A binder for this site on a bacterial DUF5753 domain-containing protein has to satisfy two kinds of chemistry at once. A strand offers backbone groups for hydrogen bonding, while the helices beside it present a hydrophobic patch with charged residues at its rim. The binder is a nanobody, numbered sequentially along its chain rather than by an antibody scheme, and the target is also numbered sequentially. All structures and binding effects described here are inferred by computation, not observed.

Target sequence: MGLAAWFREWARLERVAVSLCTYECRLVPGLLQSEGYARAVFEGTVPVAPDNQLEDFVARRMERQRMLFERPTTPFSFIVEEHVFRRRFGGAEQMRELFDHVLERSAPRNVTLQIVPL

Starting nanobody: DVQLVESGGGLVQAGGSLRLSCAASGFTLGDYIMYWGRQAPGKGREWVSGIGRGANILAYASSVKGRFTISRDNAKNTLYLQMNNLKPEDTALYYCVKANPSDPFLFSRLSDDDYWGQGTQVTVSS

Co-folded model of the target and the binder:
């Protein structure tokens, strides 16, 4: 049995998971982040790197978000403290883009976003 | 004209359940943050639970979390509050509220400038 058979079985088991639930008190969940937000997070936590490494990290994060639409039978539950959305990471336009993105990514029936009020 | 008509209140024993409904007309309910507020006798208004634009964004006051469930049915343009394990301190006039905040994720505010329904009475006996 090769490594590929093991990965297929592991991926199949992961796909049948009952739900994915996260609690966030610092950052918007990665599966809900806008591209600009994701870039700001990497720039704040990753040593200075060439632009292609940064863009590759951001692209992989954005690509991962497709699982919300491609796994319609898997419940995704995000619990986020309200103050996380009050933190600014740029100007008003970048905040608006983040909010629009979160609204869009939380629209599928299998996605629930619970805000913990202040 | 905007209207919010609450129903489903009543008298219930502690530990019981009720389901409140709020029929909305004059606007599309899913385009707005909607919330439930309540006012107990001799107290100010209290924010209870909210539901955001697009249906799947939820928030609950700590006093009701785990017992109450907010939901909406866009086809019926109706907001719901399922209240389980009711306690005497849940006794209040419950209001359906249409919010129009500039921030789609700020749920912990009451505003007199929001559109408030007439309310439905919930009374929980010991």
């Amino acid at each position: 049995m090769g490594l590929a058979a093991w990965f297929r079985e592991w991926a199949r088991l992961e796909r049948v998971a009952v739900s994915l639930c996260t609690y966030e008190c610092r950052l918007v969940p990665g599966l809900l982040q806008s591209e600009g937000y994701a870039r700001a997070v990497f720039e704040g936590t990753v040593p200075v790197a060439p632009d292609n490494q940064l863009e590759d990290f951001v692209a992989r994060r954005m690509e991962r978000q497709r699982m919300l639409f491609e796994r319609p039978t898997t419940p995704f539950s995000f619990i986020v403290e309200e103050h996380v959305f009050r933190r600014r990471f740029g100007g008003a336009e970048q905040m608006r883009e983040l909010f629009d993105h979160v609204l869009e990514r939380s629209a599928p029936r299998n996605v629930t976003l619970q805000i913990v009020p202040l | 004209d905007v209207q919010l008509v609450e129903s489903g209140g009543g008298l219930v024993q502690a530990g019981g359940s009720l389901r409140l409904s709020c029929a909305a007309s004059g606007f599309t309910l899913g385009d707005y943050i909607m919330y439930w507020g309540r006012q107990a006798p001799g107290k100010g208004r209290e924010w209870v639970s909210g539901i955001g634009r697009g249906a799947n964004i939820l928030a609950y006051a700590s006093s009701v979390k785990g017992r109450f469930t907010i939901s909406r049915d866009n086809a019926k343009n109706t907001l719901y509050l399922q209240m389980n394990n009711l306690k005497p301190e849940d006794t209040a006039l419950y209001y359906c509220v249409k919010a129009n905040p500039s921030d789609p994720f700020l749920f912990s505010r009451l505003s007199d400038d929001d559109y408030w329904g007439q309310g439905t009475q919930v009374t929980v006996s010991s």

In the starting model, the binder's CDR2 pairs with the target strand at L113 and I115, and CDR3 lies across the helices. Each step applies one or more swaps to the reference, meaning the best design so far. Swapped positions always belong to the binder.

Step 1 is N56Q in CDR2, where the asparagine hydrogen-bonds to the backbone of target S106, A107, P108 and V111 and pairs its own backbone with L113. The variant's predicted engagement with the target fades sharply, and no reliable pose emerges. Glutamine keeps the amide but adds a methylene, which probably carries it past the backbone groups that asparagine reaches.

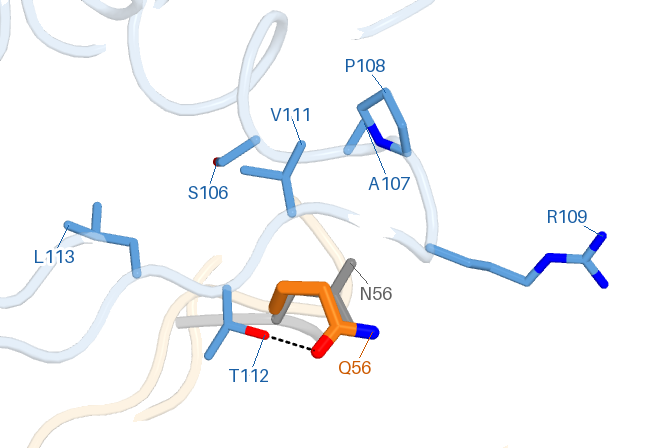
N56Q is shown near target S106, A107, P108, V111 and L113, with the old side chain gray, the new one orange and target residues blue. Dashes in these pictures mark polar contacts in a single prediction; the description keeps to bonds found in a majority of the models.

Step 2 combines I57K in CDR2 with S108Q in CDR3. I57 rests against target L113 and I115, while S108 hydrogen-bonds to E82 and touches P117. The pair renders the modelled binder far less sticky, leaving its placement uncertain. Lysine may bring a charge into hydrophobic surroundings and glutamine may be too long, but their effects cannot be separated.

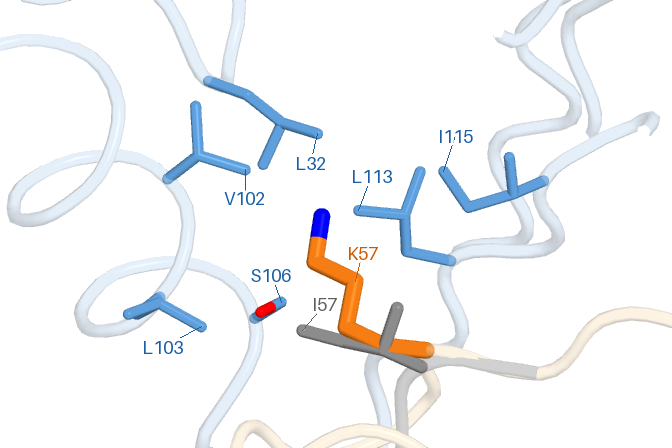
I57K is overlaid on the reference pose near target L103, S106, L113 and I115.

Step 3 is S108G, which removes the hydroxyl bonded to target E82. Predicted binding improves, and this variant becomes the reference. G108 only grazes P117, and the binder's F107 loses its backbone hydrogen bond to E82, but A59 now reaches P117. Glycine plausibly lets the loop settle in a way that outweighs the lost bonds.

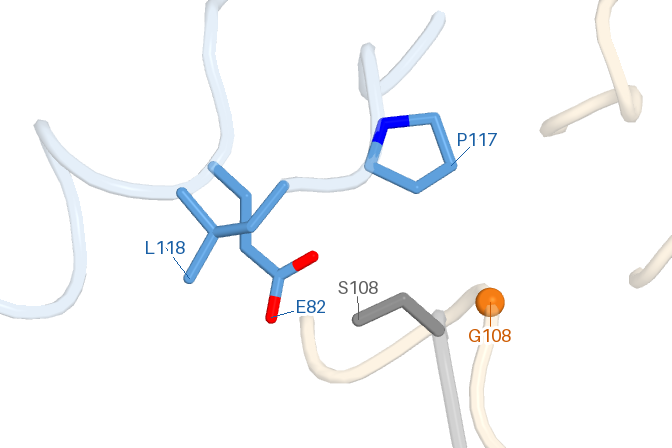
S108G is shown with target E82, P117 and L118.

Step 4 joins G52Y in CDR2 with D103Y in CDR3. G52 has no persistent contact, whereas D103 in the current reference forms a salt bridge with target R86 and lies against F99. The combination is computed to be detrimental to binding. Y52 meets target L103 and neighbouring CDR2 residues gain contacts, but Y103 holds nothing steadily, and the binder's P104 and F105 let go of L103 and L113, respectively. Losses in CDR3 may outweigh gains in CDR2.

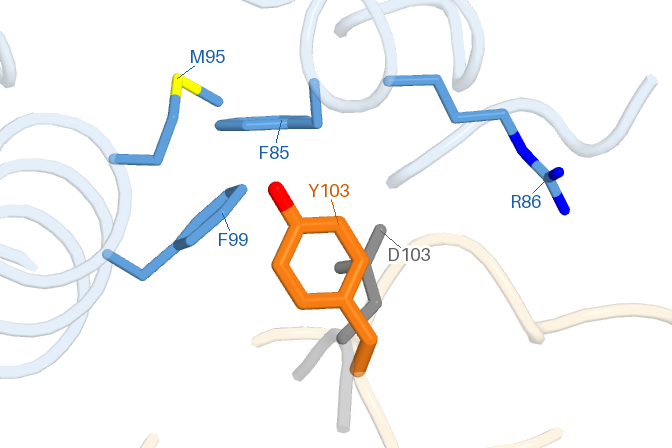
D103Y is shown with target F85, R86, M95 and F99.

Step 5 is G54D, at a CDR2 glycine that brushes target L103. The swap probably leaves the binder holding the target much less tightly, and the model finds no dependable arrangement. A carboxylate is a poor neighbour for leucine, and the turn may also need backbone angles that favor glycine.

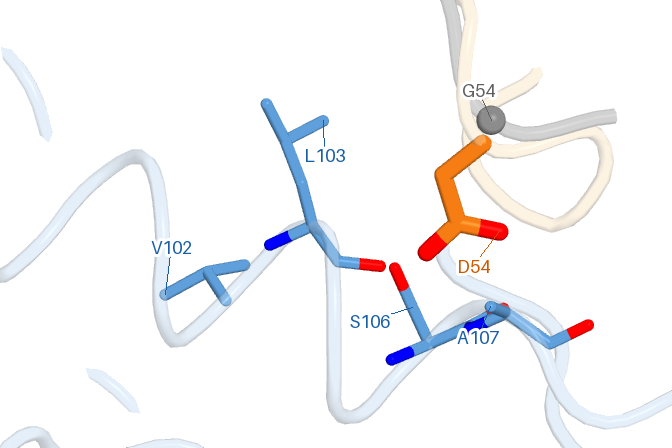
G54D is overlaid on the reference pose beside target V102, L103, S106 and A107.

Step 6 takes G52Y alone, placing a ring where glycine makes no lasting contact. Engagement with the target likely weakens in the model. Y52 leans on target L103, and binder residues 55 to 57 gain contacts with S106. However, P104 loses target L103, and F105 loses both V102 and L103. In this background the tyrosine seems to displace CDR3 from part of the helix.

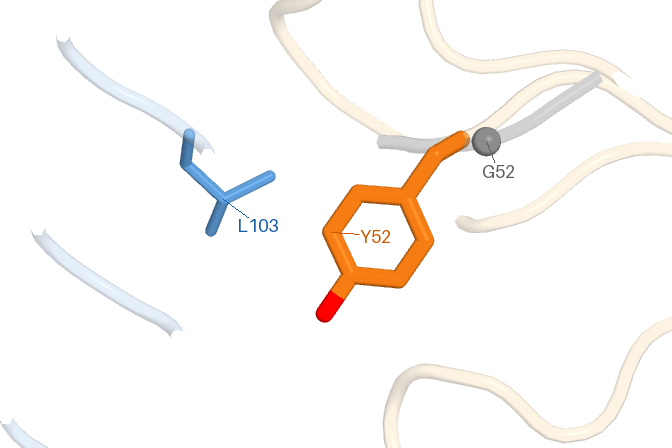
G52Y is shown beside target L103.

Step 7 is F107Y, at a CDR3 ring that sits against target I115. The swap is predicted to make the binder much less sticky, with no trustworthy pose. Only a hydroxyl is added, which suggests that the ring's tip has little room or no hydrogen-bonding partner.

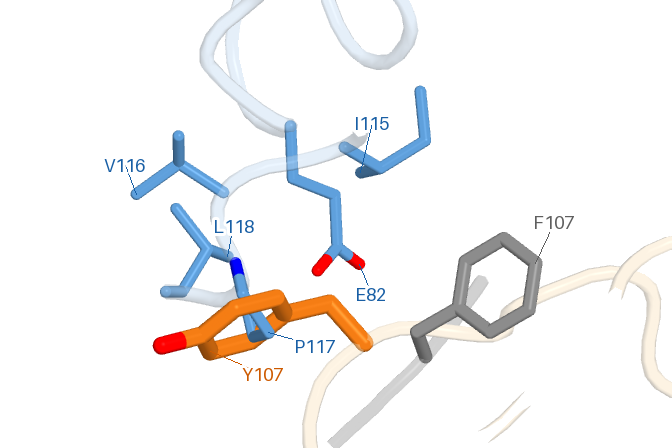
F107Y is overlaid on the reference pose among target E82, I115, V116, P117 and L118.

Step 8 pairs I33L, at a CDR1 position with no regular target contact, with D103Y, which removes the charge paired with target R86. Computed binding worsens greatly. L33 also stays off the target, and Y103 touches F99 but cannot replace the salt bridge. The binder's P104 loses F99 and F105 loses L113, although I57 gains I115. The missing charge is a plausible cause, but this step does not isolate it.

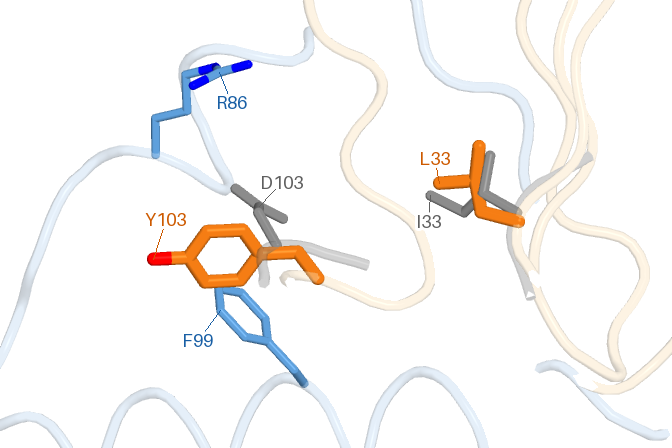
D103Y and I33L are shown with target R86 and F99.

Step 9 is R53P in CDR2, where the arginine only skims target L103. The swap is predicted to be detrimental. Proline skims the same residue, while the binder's P104 loses its contact with F99. Proline may constrain CDR2 in a way that disturbs CDR3, though the contacts say little about the cause.

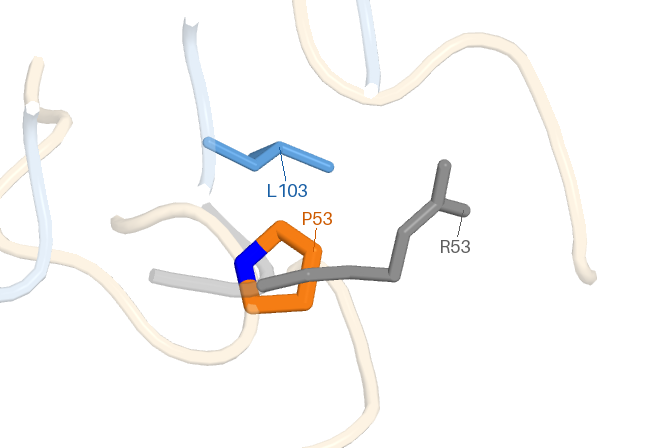
R53P is shown beside target L103.

Step 10 combines I57L with F105D. I57 touches target L113, and F105 in CDR3 nestles among F85, F99, V102, L103, L113 and I115. The modelled variant probably binds far less tightly and cannot be placed with confidence. Putting a carboxylate into this hydrophobic hollow is the likelier cause, but a contribution from I57L cannot be excluded.

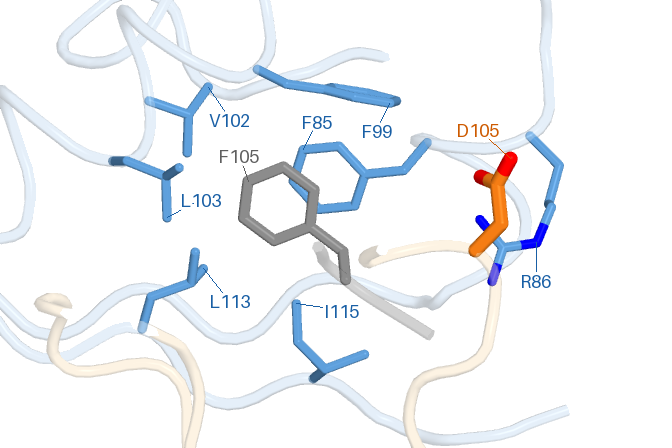
F105D is overlaid on the reference pose among target F85, F99, V102, L103, L113 and I115.

Step 11 applies D103Y alone, at the aspartate that pairs with target R86 and touches F99. Predicted engagement falls steeply, and no convincing pose remains. The swap is therefore harmful by itself in this reference, probably because a bulky neutral ring cannot stand in for a compact negative charge beside arginine.

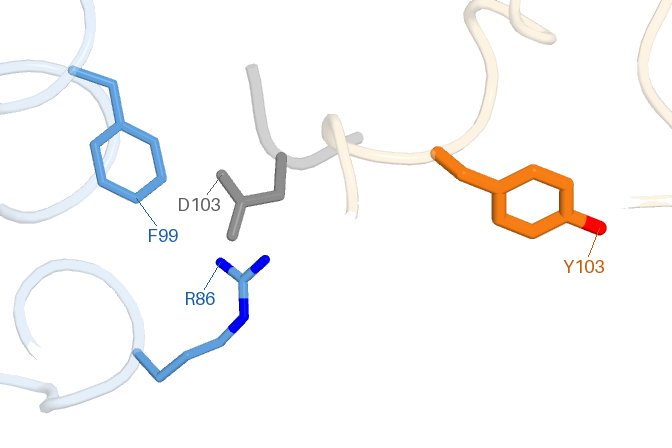
D103Y is overlaid on the reference pose next to target R86 and F99.

Step 12 brings together R53P and D103Y, replacing a glancing contact with target L103 and the salt bridge to R86. The pair renders the binder less sticky in the prediction, though the loss is smaller than with D103Y alone. Y103 hydrogen-bonds to target E82 and rests on F99, P53 still grazes L103, and I57 gains S106 and I115. These contacts may partly compensate for the lost charge pair.

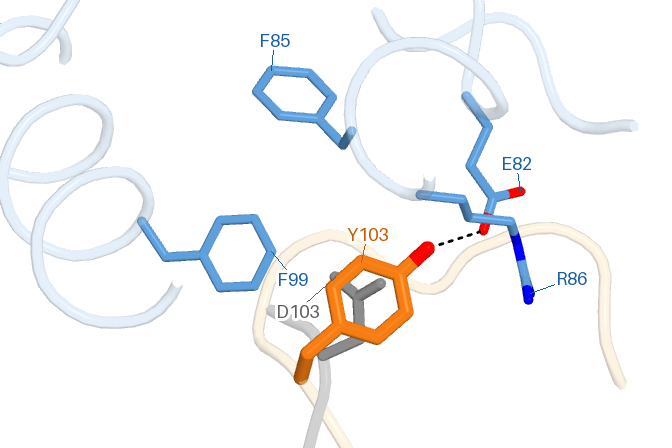
D103Y is shown with target E82, F85, R86 and F99.

Step 13 is F107R, replacing the ring that covers target I115. Modelled binding worsens markedly, with no settled pose. Although target E82 is nearby, a flexible charged chain is presumably a poor substitute for a flat nonpolar surface.

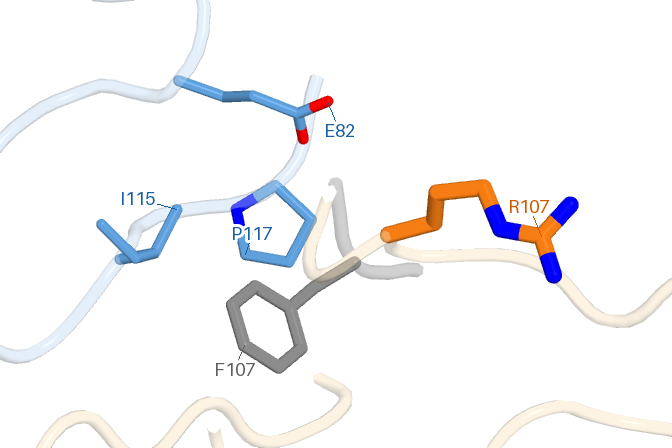
F107R is overlaid on the reference pose near target E82, I115 and P117.

Step 14 is G108W, at the glycine that lightly touches target P117. The swap is computed to be detrimental. W108 hydrogen-bonds to target E82 and lies against E82 and I115, and A55 gains S106, but F105 loses L113. Serine and tryptophan both bond to E82 yet trail glycine, so freedom for the loop seems to matter more here than added contacts.

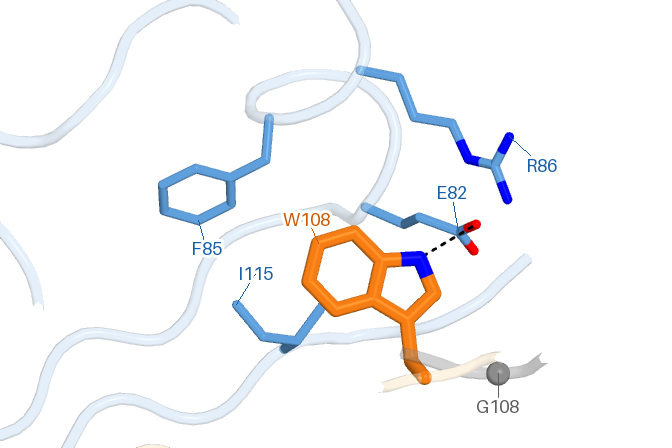
G108W is shown with target E82, F85, R86 and I115, with the old binder laid onto the new pose.

Step 15 is P104Y, at a CDR3 proline resting on target F99 and L103. The variant is expected to bind less tightly. Y104 keeps both contacts and adds a hydrogen bond to target D100, and I57 gains I115, but A59 loses P117 and F105 loses L113. Proline's rigidity may help shape the loop in a way that the extra bond does not repay.

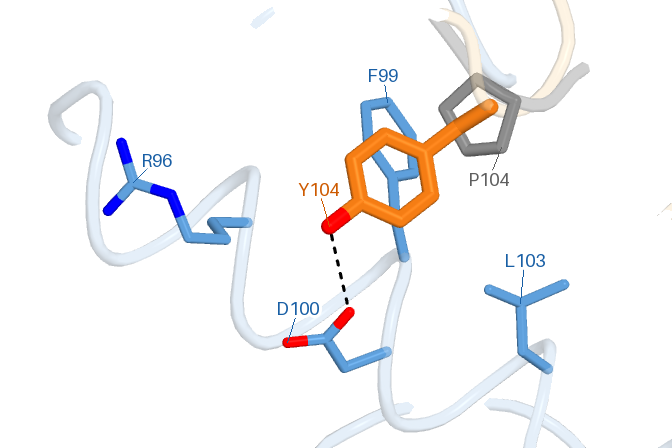
P104Y is shown with target R96, F99, D100 and L103.

Step 16 is F107W, enlarging the ring that meets target I115. Engagement likely fades severely in the model, which yields no credible pose. Tyrosine, arginine and tryptophan all extend beyond phenylalanine and all add a polar group, so the position appears to need a close, nonpolar fit.

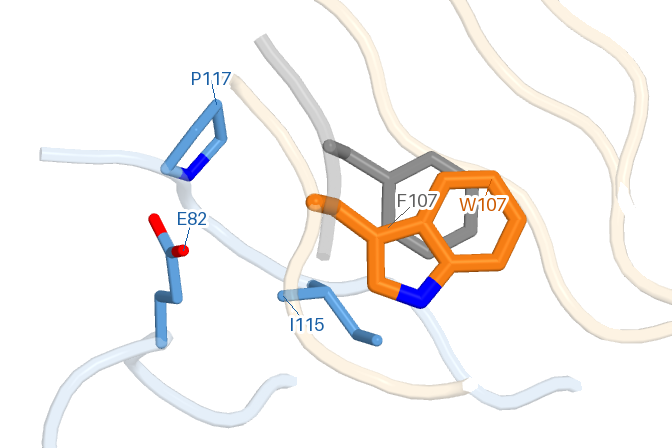
F107W is shown near target E82, I115 and P117.

Step 17 combines I33L and G52Y, at positions that have no stable contact with the target in the reference. The pair renders the binder far stickier in the prediction and becomes the new reference. Y52 meets target L103, as does I57, while A55 packs against S106 and N56 gains a backbone hydrogen bond to it. P104 gives up target L103, and F105 gives up L113.

Since G52Y alone is unfavorable, I33L makes the difference in this background, although L33 has no steady contact with the target. Moving the side-chain branch away from the backbone may help the binder accommodate Y52 while F105 stays on V102. The contacts do not establish that mechanism, and I33L is not tested alone.

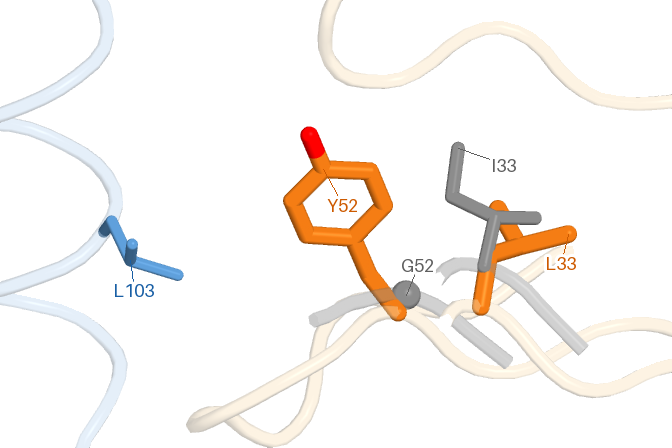
G52Y and I33L are shown with target L103.

The best design overall carries I33L, G52Y and S108G. It is predicted to bind far better than the starting nanobody, and its interface is modelled with confidence.

Final nanobody: DVQLVESGGGLVQAGGSLRLSCAASGFTLGDYLMYWGRQAPGKGREWVSGIYRGANILAYASSVKGRFTISRDNAKNTLYLQMNNLKPEDTALYYCVKANPSDPFLFGRLSDDDYWGQGTQVTVSS

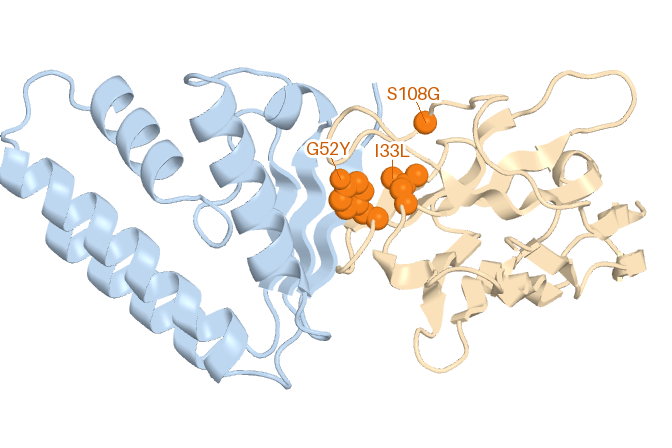
The final complex is shown with the target pale blue, the binder pale orange and the side chains that differ from the start as orange spheres.

The predictions favor a binder that pairs with the target strand and covers the adjacent hydrophobic patch. In CDR2, N56 and L58 supply backbone hydrogen bonds to target L113 and I115, and position 56 suits the short amide of asparagine. Nonpolar I57 and A59 cover target L113, I115 and P117, with framework Y60 against Q114. Y52 covers target L103, but is favored only alongside L33. In CDR3, P104 and F105 meet target F99, F105 also reaches F85 and V102, and phenylalanine at 107 covers I115.

At the charged rim of the final model, the binder's R109 forms a salt bridge with target E82, and the backbone of P104 hydrogen-bonds to R86. Aspartate is preferred over tyrosine at binder position 103, although its salt bridge does not persist in that model. Glycine is favored at 54 and 108. The predictions argue against charges facing the hydrophobic patch, a longer amide at 56, proline at 53, and larger or more polar side chains at 104 and 107. They also suggest judging a swap together with its neighbours, since a new contact can cost others elsewhere.